The target was a bacterial DUF7694 domain-containing protein.

Target sequence: MKPVYLGEVWPGCKAYRFGECTVLVERHRKIGWHMSISHPNRYPTWDEIRDARYELVPDDVTMAMLLPPRREYVNLHQNCFHLHEIKE

Starting minibinder: SIEYMMRTLHPKSRPGVIRFVKVERDGDRYVVRIADIDVNTDAVETAEYNLTEDELEALLDELPRQ

In silico complex, binder last:
């Protein structure tokens, strides 16, 4: 499945349509790569998260799911997961 | 200014709109960025606010947690 580019919503943060999901991808200066993925009616599936991560973030980046929201990345819309780059 | 932002941050009334909110700390203030994306038209609307910690806490306490 190919992502559809929707434009840059903030400096360095790009939005995509990926199947039924909406995805933001940002290279944040503090935390590196960050991906947010949401669906209008449900949580994205594991397959949707995996496929979006492989299509939108370079393969050589290690990503982990961000557990409970931090003030720096708050998603106020339900049905969203956040992934962020980890080092080492 | 804060009153207006609180209303526009309510995740209500627009079926098919996904709202992303990013909060970034800048010293003793917070930059809040919002992106609304319509899943039917792919239209993108964005907004940005600069808040104190107290304003941010008030905003977060008033938002629904669906």

Every structure and binding effect here was computed, not measured.

## Candidate 1

We began by changing the binder's aspartate 42 to glutamate. The aspartate rested against the target's Leu6 and formed a salt bridge with its Arg17. Predicted affinity fell sharply. Glutamate kept both contacts, but the binder shifted, perhaps to accommodate the longer side chain.

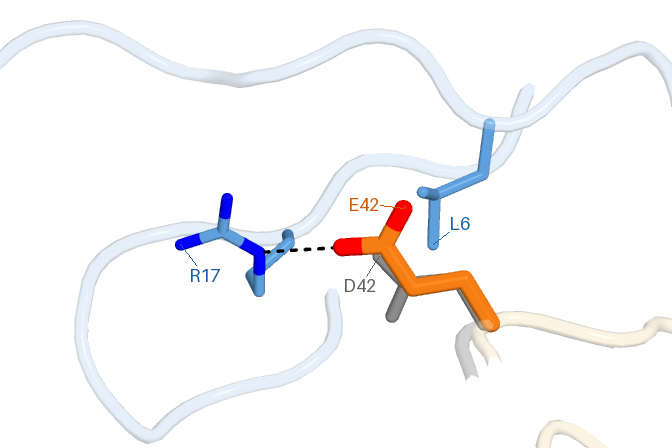
Aspartate 42 (gray, old) to glutamate (orange, new), with target Leu6 and Arg17 in blue. These views use one predicted model apiece and draw its polar contacts as dashes; the description keeps to bonds found in a majority of the models.

## Candidate 2

Back on the starting binder, we changed arginine 19 to tryptophan. This second-strand arginine only grazed the target's Asn75 and His77. The mutation was predicted to weaken binding greatly. No reliable bound arrangement emerged, which those faint contacts did not explain.

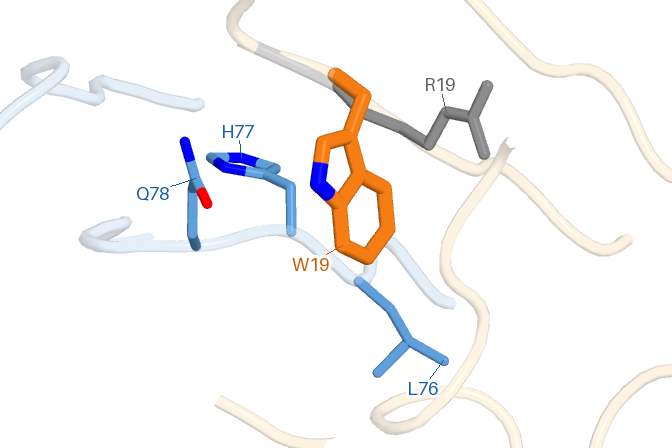
Arginine 19 to tryptophan, near target Leu76, His77 and Gln78.

## Candidate 3

What about a smaller ring, arginine 19 to histidine, at that same light contact with target Asn75 and His77? Predicted affinity dropped steeply, and the binder's placement was again uncertain. Arginine's charge or flexibility may have mattered indirectly.

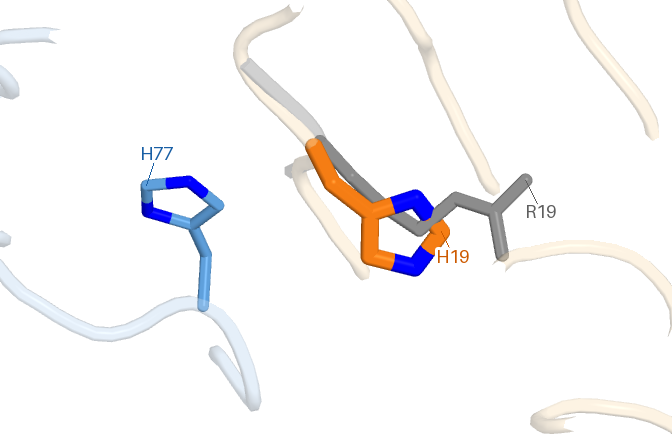
Arginine 19 to histidine, beside target His77.

## Candidate 4

We moved to the binder's helix with leucine 63 to glycine, removing a side chain that leaned on target Leu76. Predicted affinity was essentially unchanged. The binder shifted and glycine found no lasting partner, suggesting that this contact was dispensable. The starting sequence remained our working design.

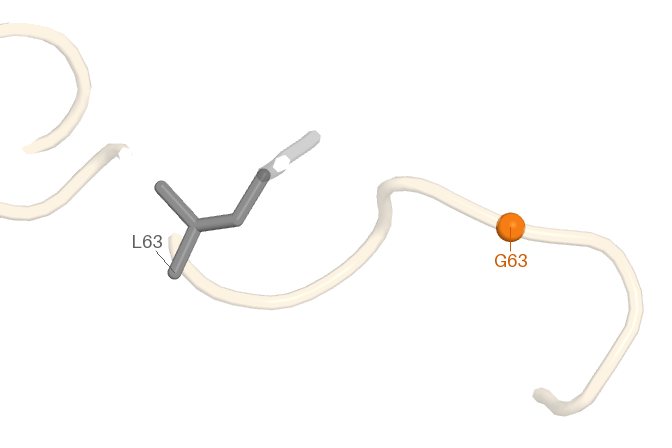
Leucine 63 to glycine, with the old binder overlaid on the new pose.

## Candidate 5

Next came aspartate 38 to glycine with glutamine 66 to methionine. The original residues brushed the target's Arg17 and Gln78, respectively. The pair was expected to reduce affinity. Met66 made no steady contact. Target Arg17 gained hydrogen bonds to the binder's backbone at Gly38 and Thr41 but lost its salt bridge to binder Asp42, possibly a poor trade.

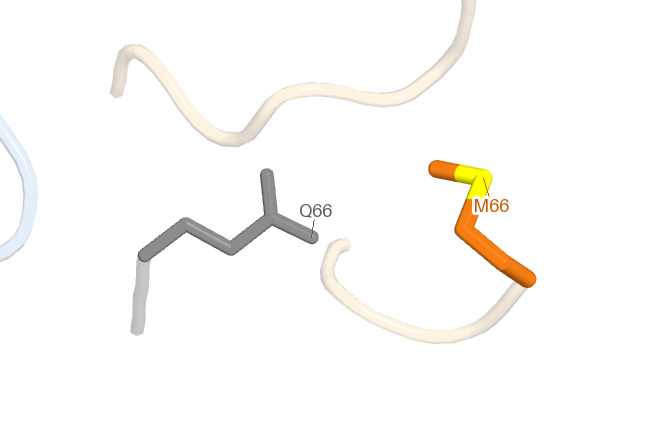
Glutamine 66 to methionine, with the old binder overlaid on the new pose.

## Candidate 6

We then changed phenylalanine 20 to leucine. This second-strand ring lay across the target's strand residues Thr22, Leu24, Ser36 and Ser38. Binding was predicted to weaken severely. No convincing complex formed, so leucine, though also hydrophobic, probably could not cover that surface as the flat ring had.

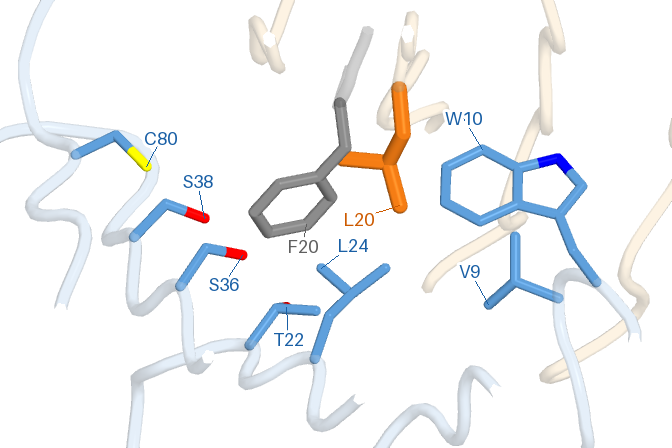
Phenylalanine 20 to leucine, facing target Thr22, Leu24, Ser36 and Ser38.

## Candidate 7

At the same ring, phenylalanine 20 to tyrosine came with lysine 22 to glutamate. The lysine touched the target's Trp10 and Tyr73 and paired with its Glu26. Predicted affinity plunged, and the binder could not be placed reliably. Repulsion from Glu26 and burial of tyrosine's hydroxyl were both plausible causes.

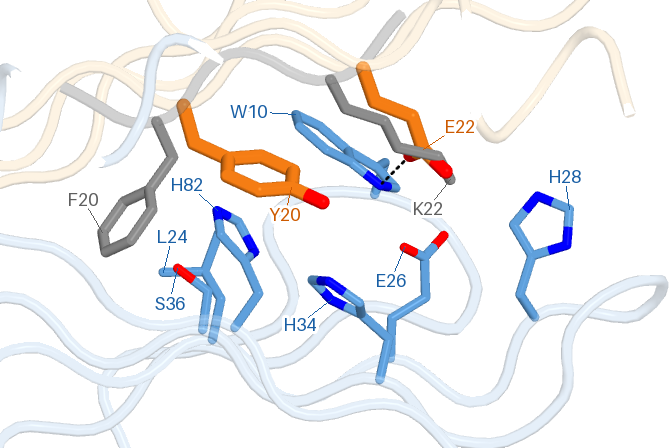
Phenylalanine 20 to tyrosine and lysine 22 to glutamate, near target Trp10, Leu24 and Glu26.

## Candidate 8

Phenylalanine 20 to leucine returned, now with glutamate 57 to tryptophan, replacing a helix residue that formed a salt bridge with target Arg71. Together they were expected to reduce affinity greatly. The bound geometry was uncertain, as with Leu20 alone, so we learned little about the tryptophan.

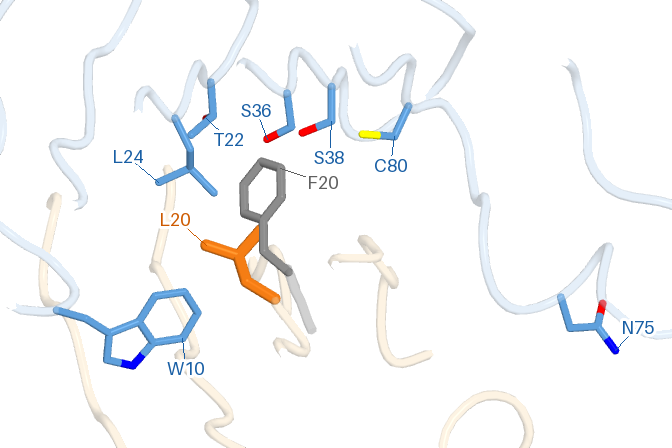
Phenylalanine 20 to leucine, among target Trp10, Thr22, Leu24 and Ser36.

## Candidate 9

On the binder's first strand, we changed arginine 7 to methionine. The arginine had no consistent target partner. Predicted affinity rose. Met7 settled against target Leu76, which binder Leu63 released, while binder Thr8 and His10 gained backbone hydrogen bonds with target Gln78. A hydrophobic anchor seemed to help seat this strand, and the candidate became the working design.

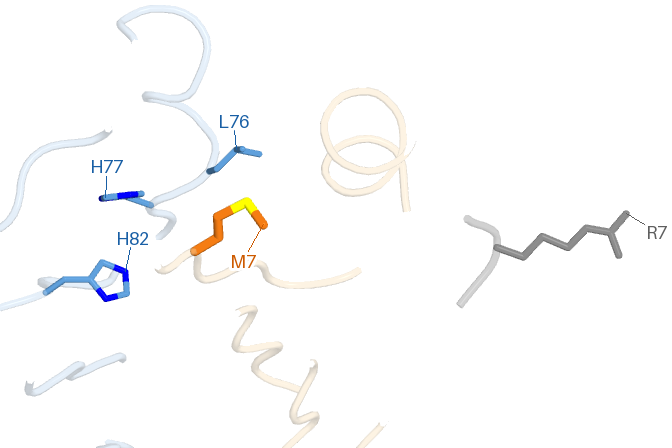
Arginine 7 to methionine near target Leu76, His77 and His82, with the old binder overlaid on the new pose.

## Candidate 10

From there, we combined threonine 8 to valine with proline 64 to leucine. The threonine paired its backbone with the target's Leu76 and Gln78, touched its Cys80 and hydrogen-bonded to its His82. The proline also met Leu76.

This pair was predicted to strengthen binding greatly, and we kept both. Val8 preserved the backbone pairing and Cys80 contact, Leu64 reached target Asn75 as well as Leu76, and His82 now bonded to the backbone of binder Met6. Better hydrophobic packing was a likely reason, though neither mutation was tested alone.

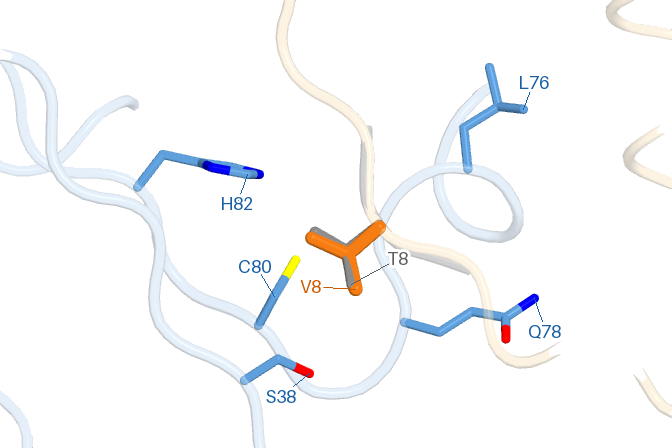
Threonine 8 to valine, beside target Leu76, Gln78, Cys80 and His82.

## Candidate 11

Leucine 9 to valine was paired with threonine 46 to tyrosine. The leucine had contacted target Leu76, and the threonine target Val9. Predicted affinity fell. The new valine added target Gln78, and the tyrosine switched to target Trp10. Binder Tyr4, however, lost its hydrogen bond to target Glu26, which may have helped offset the added packing.

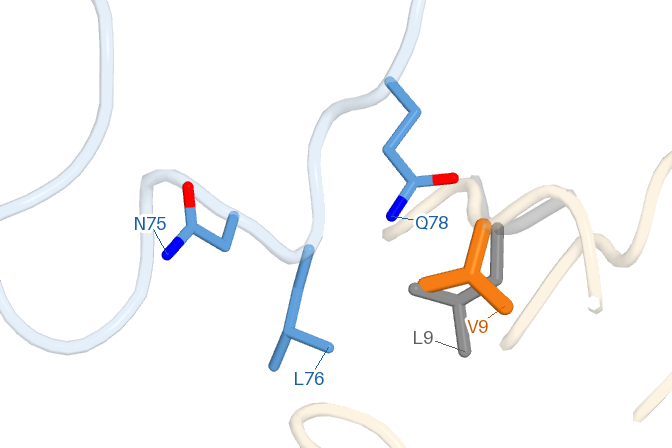
Leucine 9 to valine, near target Asn75, Leu76 and Gln78.

## Candidate 12

On the third strand, we changed isoleucine 37 to serine, where the binder pressed against target Thr22. The mutation was expected to reduce affinity substantially. Serine lost that contact, the binder moved, and its Val8 lost the backbone bond to target Leu76. The isoleucine's hydrophobic bulk apparently helped position the wider interface.

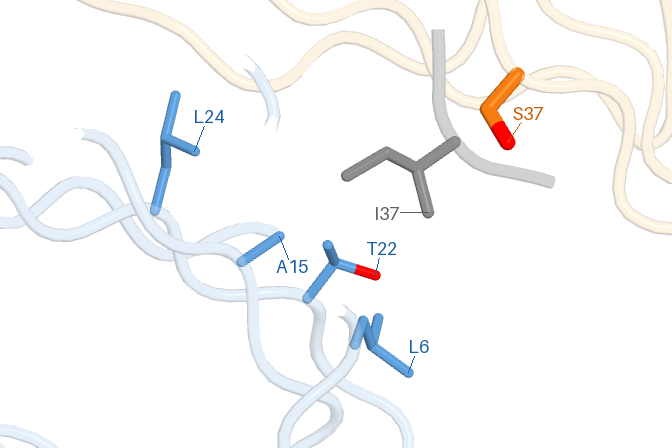
Isoleucine 37 to serine, with target Leu6, Ala15, Thr22 and Leu24.

## Candidate 13

We next tried leucine 9 to phenylalanine with isoleucine 18 to threonine. The leucine sat on target Leu76, and the isoleucine on target Ser38, His39 and Pro40. The combination was expected to enhance affinity, and it became the working design.

Phe9 spanned target Leu76 and Gln78, while Thr18 only skimmed the surface. Binder His10 gained a hydrogen bond to the backbone of target His39, and binder Met6 reached target Leu24 and His77. The larger ring may have added coverage, or the smaller threonine may have made room for His10.

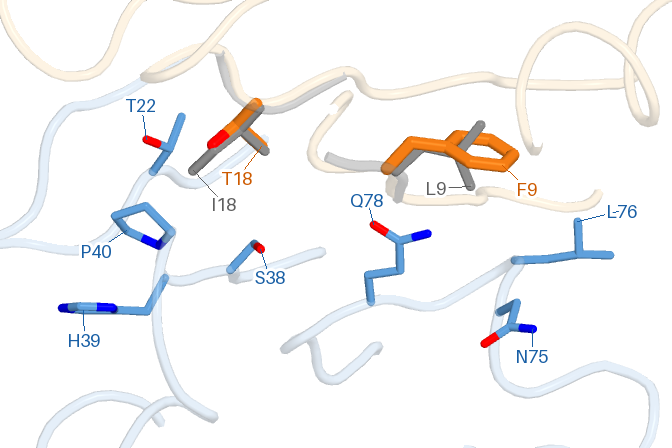
Leucine 9 to phenylalanine and isoleucine 18 to threonine, with target Ser38, His39, Pro40, Leu76 and Gln78.

## Candidate 14

Valine 8 to tryptophan came with lysine 22 to phenylalanine. The valine nestled against target Cys80, while the lysine touched target Trp10 and paired with Glu26. Predicted affinity fell a long way. Trp8 added target Ser36 and His82, and Phe22 retained Trp10, but target Glu26 lost both its salt bridge and its bond to binder Tyr4. Those losses, or crowding at position 8, could have been responsible.

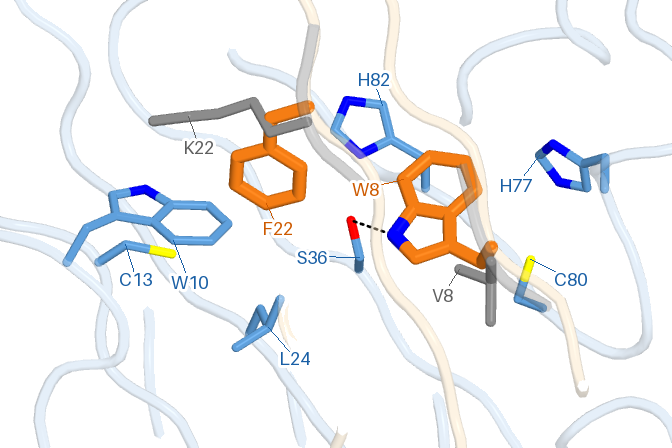
Valine 8 to tryptophan and lysine 22 to phenylalanine, near target Trp10, Ser36, Cys80 and His82.

## Candidate 15

What happened when we changed glutamate 24 to aspartate, shortening a side chain that hydrogen-bonded to target His28? Predicted affinity held about level. Aspartate made the same bond, so either length seemed adequate. We stayed with glutamate.

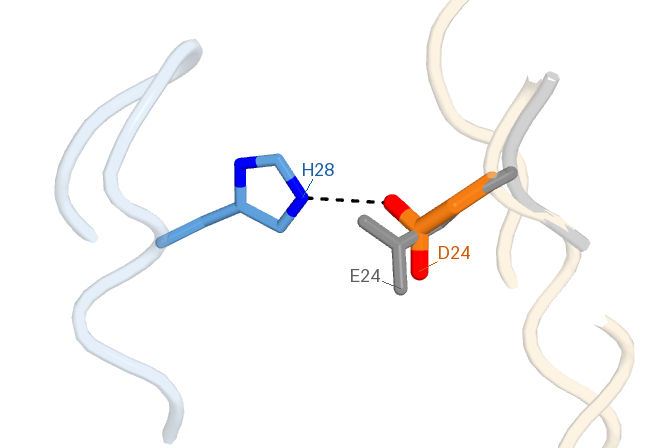
Glutamate 24 to aspartate, beside target His28.

## Candidate 16

We combined histidine 10 to tyrosine with phenylalanine 20 to valine. The histidine, in a loop, engaged target Ser38, His39, Pro40 and Gln78, and the phenylalanine covered target Thr22, Leu24 and Ser36. Binding was predicted to weaken markedly. Tyr10 preserved the hydrogen bonds, whereas Val20 touched only target Trp10 and Leu24. Losing the phenyl ring was the likelier cause, given the earlier leucine result.

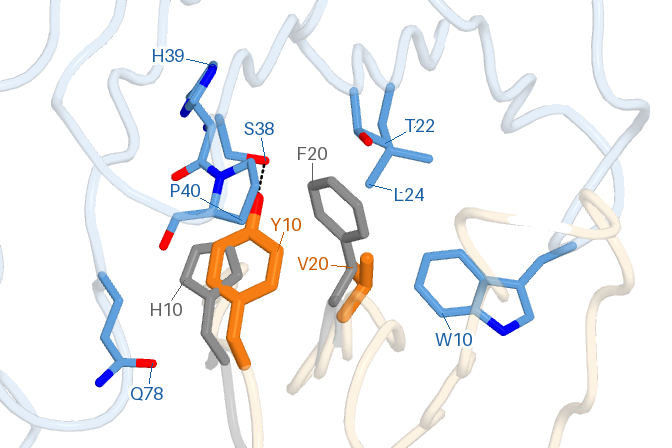
Histidine 10 to tyrosine and phenylalanine 20 to valine, with target Thr22, Leu24, Ser38 and His39.

## Candidate 17

Methionine 7 to leucine accompanied valine 8 to threonine, altering the side chains on target Leu76 and Cys80. Predicted affinity declined. Both contacts survived, and Thr8 added hydrogen bonds to target Ser36 and His82. These apparently did not compensate for losses nearby, including the bond from binder His10 to target Ser38.

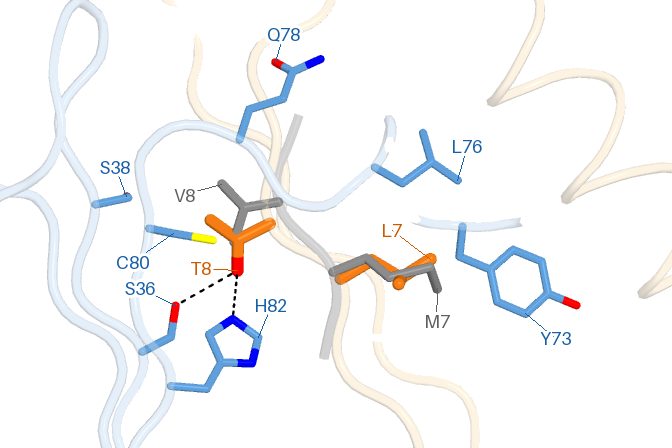
Methionine 7 to leucine and valine 8 to threonine, near target Ser36, Leu76, Cys80 and His82.

## Candidate 18

We then paired valine 8 to glycine with valine 39 to leucine. The first valine contacted target Cys80, and the second target Arg17 and Pro40. The pair was expected to reduce affinity sharply. Gly8 kept its backbone pairing but lost Cys80, and Leu39 held only Pro40. Lost packing and a more flexible strand may both have contributed.

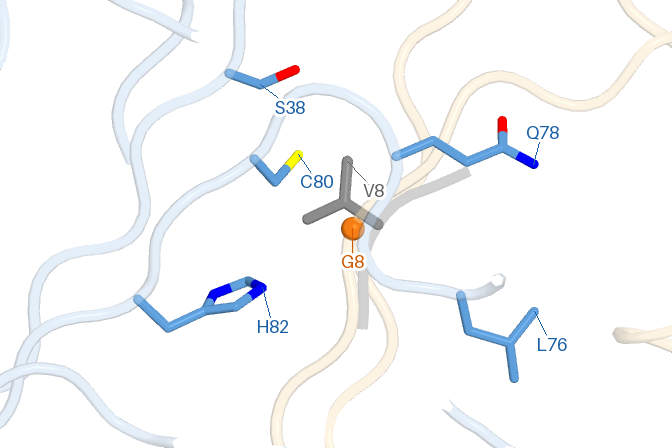
Valine 8 to glycine, beside target Leu76, Gln78 and Cys80.

## Candidate 19

Phenylalanine 9 to tyrosine came with phenylalanine 20 to proline. The first ring lay on target Leu76 and Gln78, the second on target Thr22, Leu24 and Ser36. Predicted affinity fell steeply. Tyr9 retained only Leu76, and Pro20 met target Trp10 and Leu24. Besides covering less surface, proline lacks a backbone NH and may have distorted the strand.

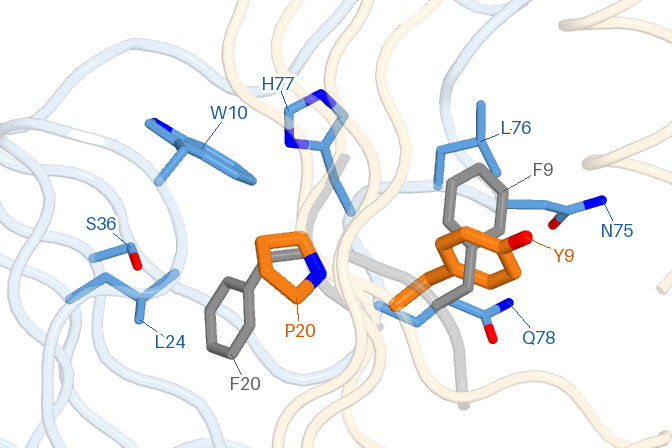
Phenylalanine 9 to tyrosine and phenylalanine 20 to proline, with target Trp10, Leu24, Leu76 and Gln78.

## What the predictions favored

Candidate 13 was the best design, with predicted affinity far above the start. It carried arginine 7 to methionine, threonine 8 to valine, leucine 9 to phenylalanine, isoleucine 18 to threonine and proline 64 to leucine.

Final sequence: SIEYMMMVFHPKSRPGVTRFVKVERDGDRYVVRIADIDVNTDAVETAEYNLTEDELEALLDELLRQ

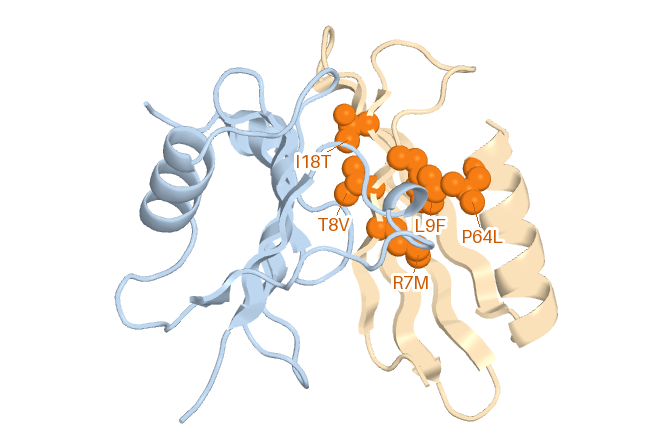
The final complex, with the target pale blue, the binder pale orange and the mutated side chains as orange spheres.

So what did this target want? The predictions favored a first strand whose backbone paired with target Leu76 and Gln78, supported by hydrophobic side chains: methionine at binder position 7, a compact valine at 8 and phenylalanine at 9, with leucine at 64 alongside. Of these, only the methionine was tested alone. Binder Tyr4, Met6 and His10 supplied further packing and hydrogen bonds.

Across the target's strands, the predictions favored phenylalanine at binder position 20 and a bulky hydrophobic residue at 37. They also favored complementary charges, with binder Lys22 facing target Glu26 and the short binder Asp42 facing target Arg17.

They argued against replacing the binder's Phe20 or Arg19, lengthening Asp42, or making position 37 small and polar. Paired mutations also cautioned against very large or very small residues at 8, and against giving up the positive charge at 22.